The starting design is a 63-residue minibinder that lays its second and third helices across a β-sheet of the target, a bacterial protein containing an Activator of Hsp90 ATPase homologue 1/2-like C-terminal domain.

Target: MTAPTLDSPRDTWDIDREIVLTRVYDHPIERVFAAWTEPEAITSWFSPAGFTCETLDCDIREGGLWRFVYNGPDGTRWGNRIFFLSIDPPRRLVMDHGSDTDDDPNRFRVTVTFDAQSNGKTVVSLRQLHPTTAQRDGAIGFGAVEIGNTTMDGLARYLDG

Starting binder: MPFSFDLEKLREALREAGISEAAEAQVSQIEEEEEDFKAIVRRLADEYEVSPEHREAIERAME

Predicted structure:
């Protein structure tokens, strides 16, 4: 398997292939960004409600790989693999996310942007770009919006705590 | 939230640029100053690499 790259022709982009989630966090941008890029931090919060995250192998740098497992409430283990494509502190993070298997056709691009506000809060936008509209729709049918929203709620709890 | 510009004109410009749905997801939760709002709209236009023509229309809508 060849590691994913940042190459994505702009003429193939389609809003119907995206899922966009947004949150406002009552925390400064540097702290919010660090929660995504420090291995102990991201492992502690990056899971949907009712799941836990277990890191298997973690190298958070451009070109690096994070392998982890979501442990579900019924004991099911879901292997995950993220490649870090671009890390631009404190404003932007680009990842390629999918299962912990080679040649997963359902991998999707995740772009996370962080915007500092004058009142000290941070707006975080998480954009998932799926390979096709059908795969985006399939992810929605599997619960990707709820999964993503509860994960971002978990970030708020981590930051508050 | 009373901004100094016409939000419907901005929404139209974002629609013409093909990013209105993404913009709504990001701006709808903002309780911030007008300049913070404009900064996010500008970042959005950059992220989606809108054409210079559409970028100019978006800027004009925020005047």
């Amino acid at each position: 398997m060849t590691a994913p790259t940042l190459d994505s022709p702009r003429d193939t982009w389609d809003i119907d292939r995206e899922i966009v989630l947004t949150r406002v966090y009552d925390h400064p941008i540097e702290r919010v960004f660090a929660a995504w890029t420090e291995p102990e931090a991201i492992t502690s919060w990056f899971s949907p409600a009712g799941f836990t995250c277990e890191t298997l192998d973690c190298d958070i740098r451009e070109g690096g790989l994070w392998r982890f497992v979501y442990n579900g409430p019924d004991g099911t283990r879901w292997g995950n693999r993220i490649f870090f494509l671009s890390i631009d502190p404190p404003r932007r993070l680009v990842m390629d996310h999918g299962s912990d298997t080679d040649d997963d056709p359902n991998r999707f691009r995740v772009t996370v942007t962080f915007d500092a506000q004058s009142n000290g809060k941070t707006v975080v936008s998480l954009r998932q770009l799926h390979p096709t509209t059908a795969q985006r729709d399939g992810a929605i049918g599997f619960g990707a919006v709820e999964i993503g929203n509860t994960t971002m709620d978990g970030l708020a709890r981590y930051l508050d705590g | 939230m009373p901004f100094s510009f016409d939000l419907e004109k901005l929404r139209e410009a974002l629609r013409e640029a093909g990013i209105s749905e993404a913009a709504e997801a990001q701006v709808s939760q903002i309780e911030e100053e007008e300049e913070d709002f404009k900064a996010i709209v500008r970042r959005l236009a950059d992220e989606y690499e809108v054409s210079p023509e559409h970028r100019e229309a978006i800027e004009r809508a925020m005047e």

Binder helix 2 rests on target V20 and T22, the following loop reaches target Q117 and N119, and helix 3 runs from target S118 past D115 to R92 and R127. All structures and outcomes here are computed, not measured. Each candidate mutates the current lead, initially this starting binder.

## Candidate 1

What do I19V, E32D, E33R and Y48H do together?

Prediction: The binder fares much worse in modelled binding. No reliable pose emerges. In the lead, Y48 ends helix 3, packing against target W13 and hydrogen-bonding to target E18 and R127; the shorter histidine may not reach them.

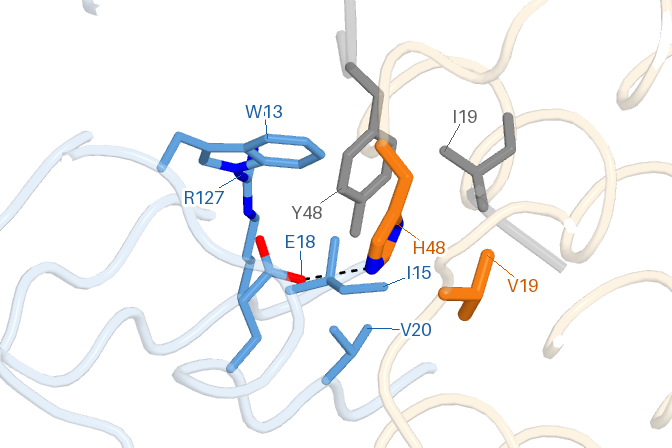
Y48H and I19V near target W13, E18 and R127, with old side chains gray, new ones orange and target residues blue. These views use one predicted model apiece and draw its polar contacts as dashes; only those that persist from model to model count as bonds in the text.

## Candidate 2

How about E21G, A25E, E33Q and Y48E?

Prediction: These are strongly deleterious, leaving the placement uncertain. Removing binder E21 could ease repulsion from target D16, but A25E may crowd target V20, and Y48E trades a ring for an acid beside target E18.

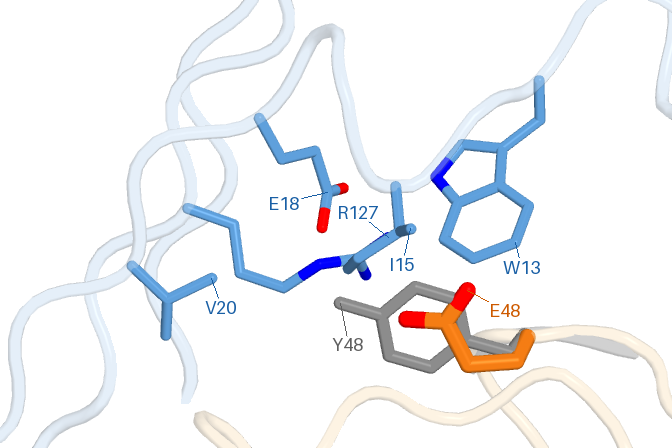
Y48E, overlaid on the lead's pose, near target E18 and R127.

## Candidate 3

What follows from E32L, E33M and E47K?

Prediction: The interaction gets far weaker, with no dependable pose. Binder E47 forms salt bridges with target R92 and R127, which would probably repel lysine. Leucine also cannot reproduce a side-chain hydrogen bond from binder position 32 to target N119.

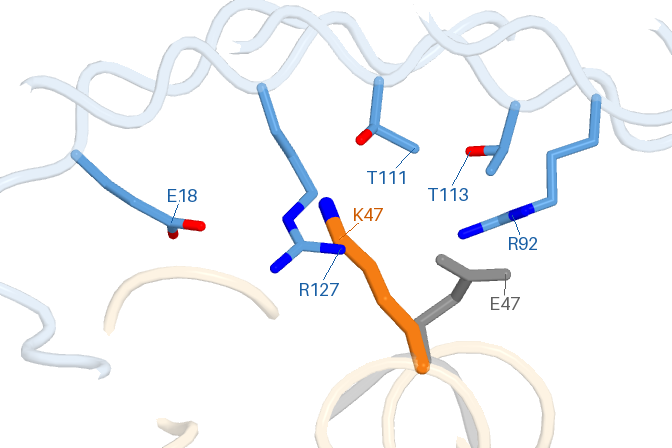
E47K, overlaid on the lead's pose, near target R92 and R127.

## Candidate 4

And E33W, D36E, I40M and Y48F?

Prediction: Binding is greatly diminished, and the docking is unresolved. Lengthening binder D36 may upset its hydrogen bonds to target S118, while Y48F removes the hydroxyl suited to target E18.

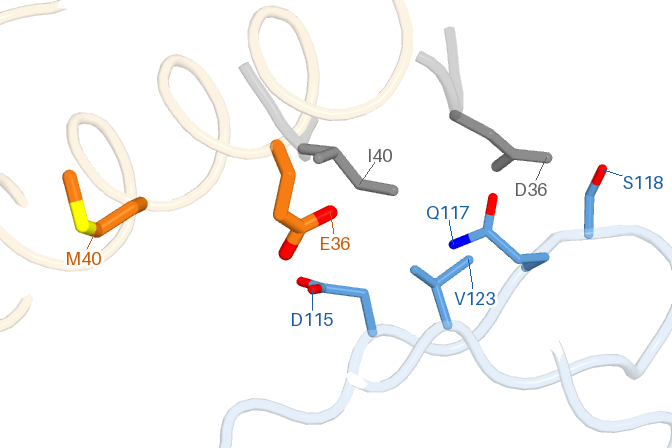
D36E and I40M, overlaid on the lead's pose, near target D115 and S118.

## Candidate 5

Where do E47R, Y48E and V50I take the binder?

Prediction: It binds worse and lacks a convincing pose. The swapped charges plausibly mismatch the surface, setting binder arginine against target R92 and R127, and binder glutamate beside target E18.

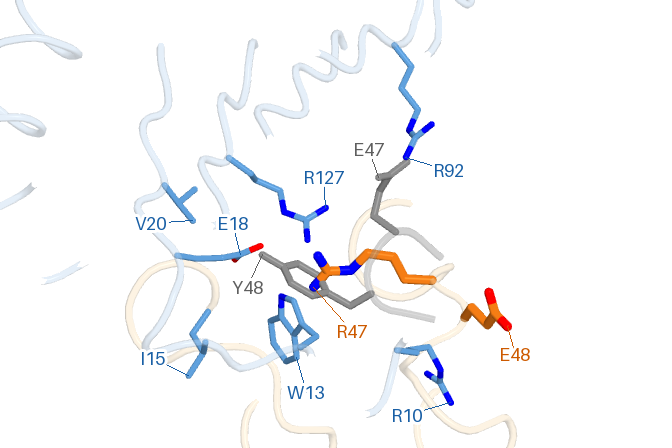
E47R and Y48E, overlaid on the lead's pose, near target E18, R92 and R127.

## Candidate 6

What happens with Q29L, E32D and E33D?

Prediction: Binding improves, and this becomes the current lead. Binder position 29 exchanges a hydrogen bond to target T22's backbone for packing on T22 and V24, whose methyl groups should suit leucine. In the binder's loop, D32 lets go of the target while D33 gains a hydrogen bond to target S118.

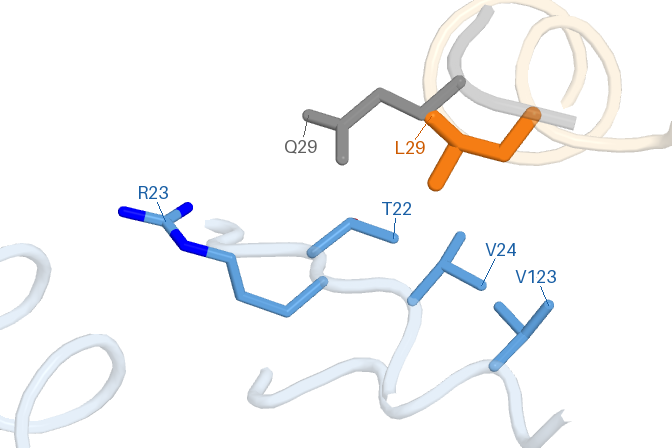
Q29L near target T22 and V24.

## Candidate 7

How do Q26F, L29W, D33R and Y48L fare?

Prediction: They are very harmful, and no clear pose remains. Q26F forfeits a hydrogen bond to target S125, tryptophan may crowd target T22 and V24, and Y48L cannot hydrogen-bond to target E18 through its side chain.

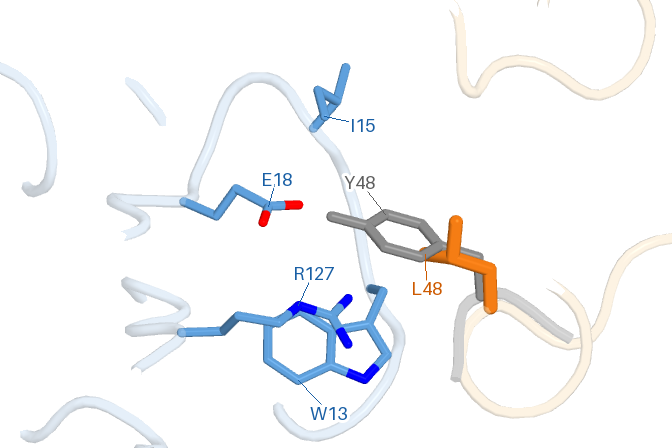
Y48L, overlaid on the lead's pose, near target E18 and R127.

## Candidate 8

What is the effect of F3L, V27L and E63R?

Prediction: They boost binding greatly and are carried forward. None of these positions holds a steady target contact, before or after, so the effect may come through the binder's fold. Elsewhere, binder S20 gains a hydrogen bond to target E18, and binder A22 and Q26 settle on target V20 and T22.

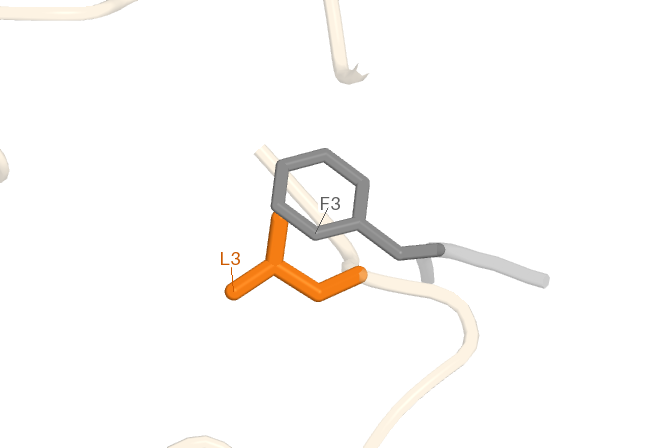
F3L, with no target residue close enough to draw.

## Candidate 9

What about G18E, A22V, E31G and E47Q?

Prediction: The modelled interaction weakens. Binder A22V still packs on target V20, but E31G loses a salt bridge to target K121 and E47Q loses one to target R92. Both acids probably help by complementing positive charge.

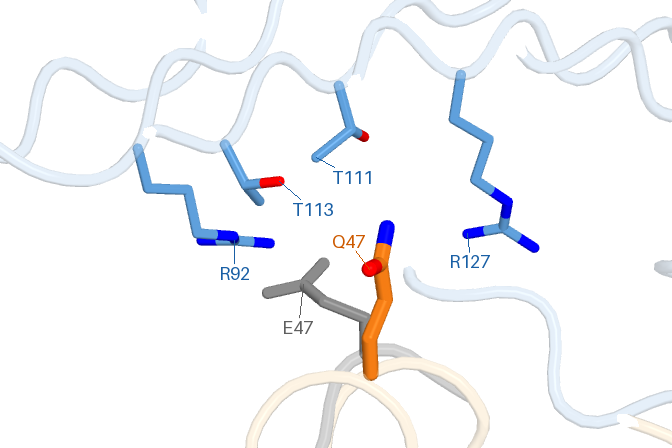
E47Q near target R92, T113 and R127.

## Candidate 10

How does the binder respond to I40Q, R43T, E47Y and Y48N?

Prediction: It binds far worse, with no trustworthy pose. Much of helix 3's contact face changes at once, including I40, which packs on target V123, and R43, which pairs with target D115. No single mutation can be blamed.

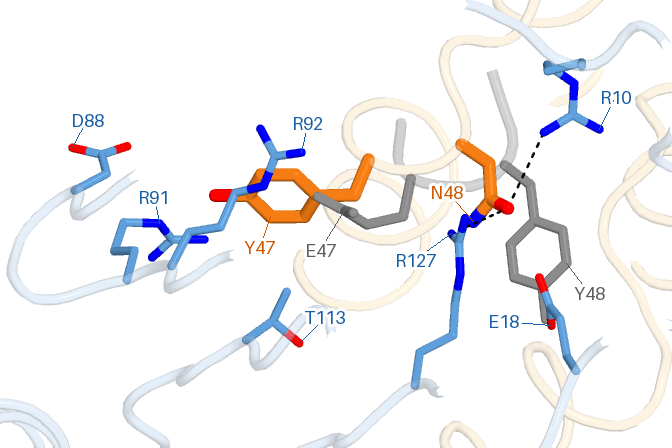
E47Y and Y48N near target E18, R92 and R127.

## Candidate 11

What comes of Q26A, I40L and V50A?

Prediction: The combination is highly deleterious. Binder L40 keeps the packing on target D115 and V123, but A26 only grazes target V24. The binder shifts, and its S20, A22 and L29 lose their hold on target E18, V20 and T22, respectively.

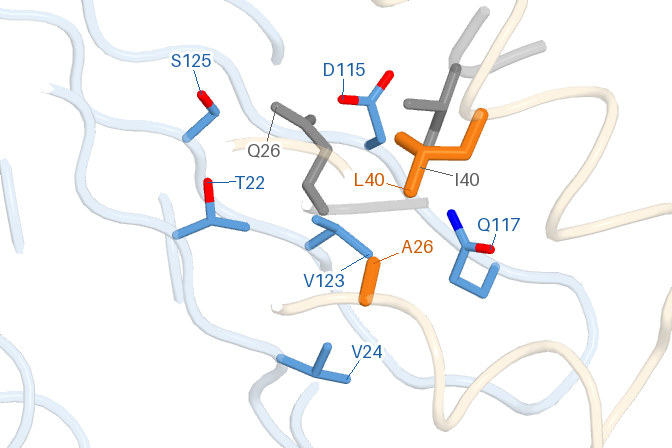
I40L and Q26A near target T22, D115 and V123.

## Candidate 12

And L3F, Q26E, D33N and I40L?

Prediction: Binding is diminished. Binder E26 adds a hydrogen bond to target S125, but L40 leaves target V123 and N33 keeps only its hydrogen bond to target S118. Restoring F3 may also undo part of the earlier gain.

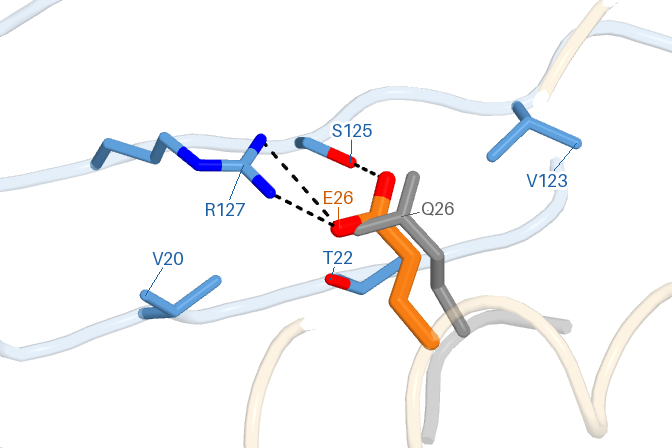
Q26E near target T22 and S125.

## Candidate 13

What do L29S, R43E and E47T bring?

Prediction: The interaction becomes much weaker, and the pose moves. Binder S29 abandons target T22 and V24, E43 faces target D115 with like charge instead of a salt bridge, and T47 no longer pairs with target R92.

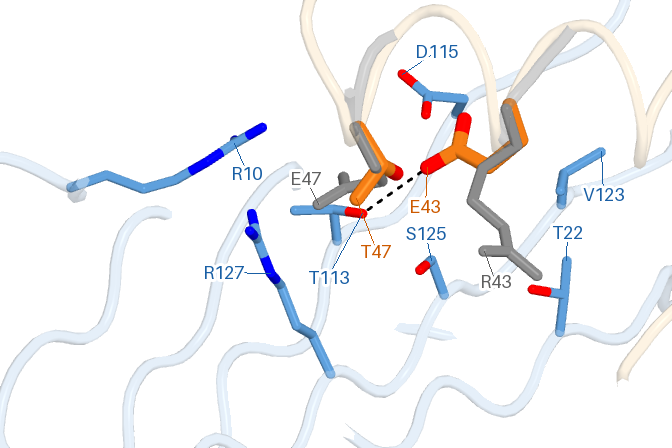
R43E and E47T near target D115 and R127, with the old binder overlaid on the new pose.

## Candidate 14

How do I30L, D32E and E47I play out?

Prediction: They are markedly harmful. Binder I47 packs on target R127 but cannot form the salt bridge to target R92, and E32 drops the lead's hydrogen bond to target N119. The binder slides, gaining salt bridges to target K121 that apparently do not compensate.

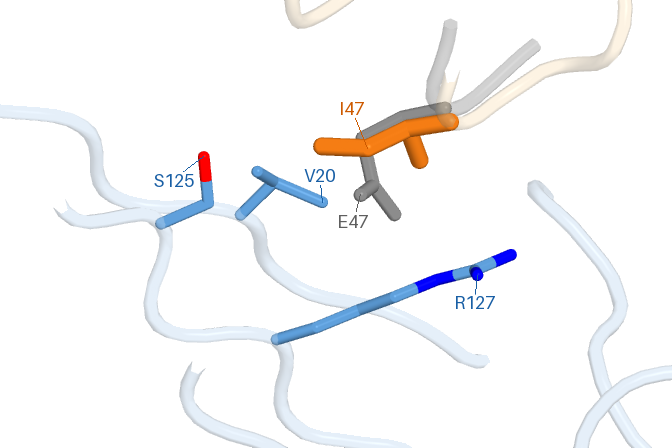
E47I near target R127, with the old binder overlaid on the new pose.

## Candidate 15

What if Q26A and I40L come with L44I?

Prediction: The design binds worse. Binder L40 retains the old packing, A26 just brushes target T22, and contacts with target E18 and V20 are lost as the pose shifts. Binder position 44 has no steady target contact, so its branched isoleucine might act through helix packing.

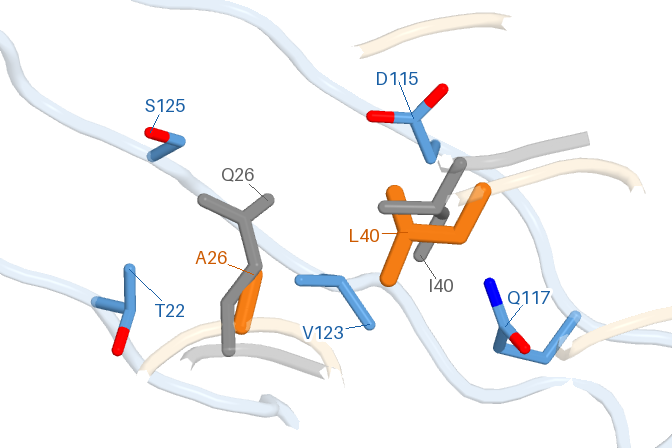
I40L and Q26A near target T22, D115 and V123.

## Candidate 16

What results from A13V, D33E and I40Y?

Prediction: These mutations are deleterious. Binder Y40 still packs on target D115 and V123, but the longer E33 loses its hydrogen bond to target S118. Binder R43 also gives up its hydrogen bond to target T113 and nears positively charged target R91 and R92.

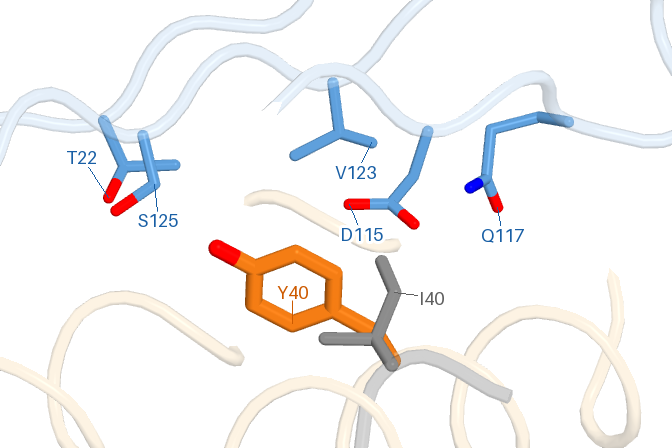
I40Y near target D115 and V123.

## Candidate 17

How about E31D, D36A and Y48S?

Prediction: Binding falls sharply, leaving no credible pose. Each mutation shortens a binder side chain, probably costing reach from position 31 to target K121, from 36 to target S118, and from 48 to target E18 and R127.

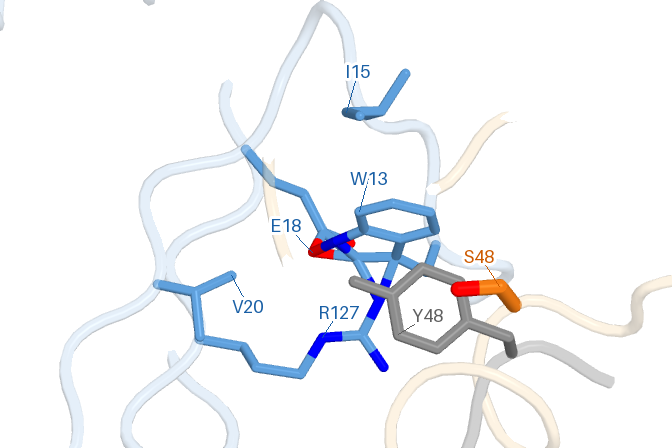
Y48S, overlaid on the lead's pose, near target E18 and R127.

## Candidate 18

What if Q26A and I40L are joined by P2S and E24M?

Prediction: The set is beneficial and becomes the current lead. Binder A26 stays on target T22, and L40 keeps target D115 while leaving V123. Binder L29 now packs on target R23 and V123 and makes a backbone hydrogen bond to target Q117. Neither S2 nor M24 steadily touches the target, yet Q26A and I40L do worse with other partners, suggesting that context matters.

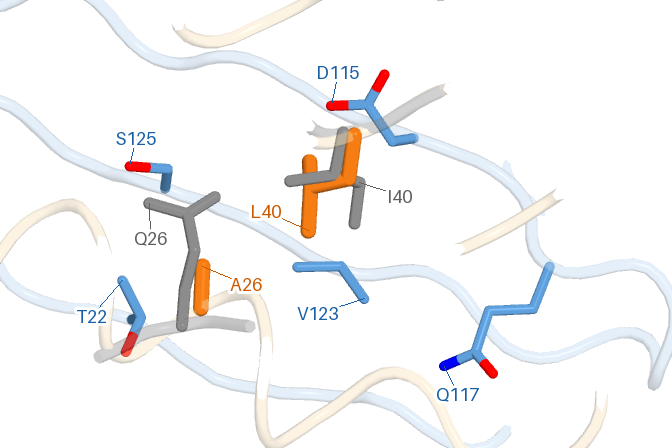
I40L and Q26A near target T22, D115 and V123.

## Candidate 19

What do E31D, L40I and E47M do?

Prediction: The modelled interaction gets much weaker. Binder I40 regains target V123, but the shorter D31 loses its links to target Q117, N119 and K121. Uncharged binder M47 merely packs on target R127, giving up the salt bridges to R92 and R127.

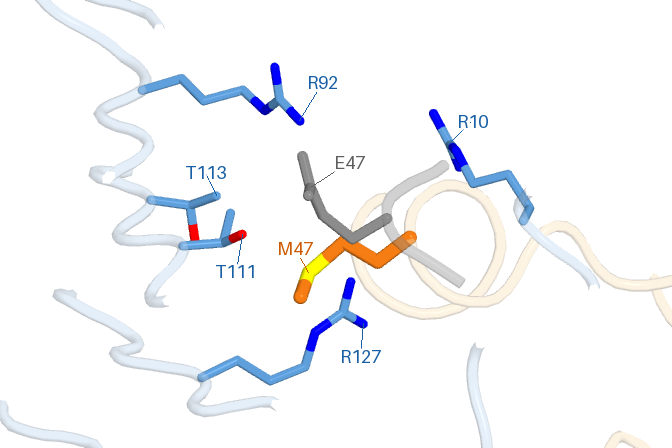
E47M near target R92 and R127.

## The overall best design

Candidate 18 is the best design, predicted to bind far better than the start and modelled with a confident interface. It carries the mutations of candidates 6, 8 and 18.

Final binder: MSLSFDLEKLREALREAGISEAAMAALSLIEDDEEDFKALVRRLADEYEVSPEHREAIERAMR

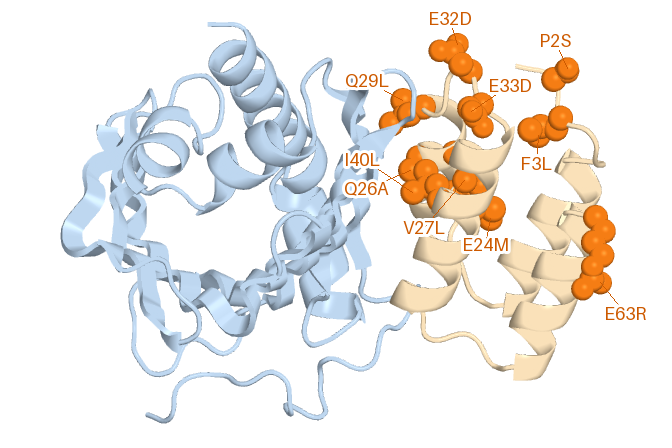
The final complex, with the target pale blue, the binder pale orange and side chains that differ from the start as orange spheres.

The predictions favor matched charges along this target's sheet: binder E47 against target R92 and R127, binder R43 against target D115, and binder E31 against target K121. They also favor tyrosine at binder position 48, offering a ring and a hydroxyl to the patch around target E18 and R127.

The target's Q117–N119 turn appears to suit short acidic side chains at binder positions 32, 33 and 36. Around target V20, T22, V24 and V123, the favored binder residues are nonpolar: A22, A26 and especially the broadly packed L29. Binder position 40 takes leucine or isoleucine against target D115, depending on context.

Because mutations always come in groups, individual roles remain inferences. Still, every candidate replacing binder E31, D36, R43, E47 or Y48 is predicted to bind worse, so the predictions argue against neutralizing or reversing those charges, shortening E31, or giving up the tyrosine.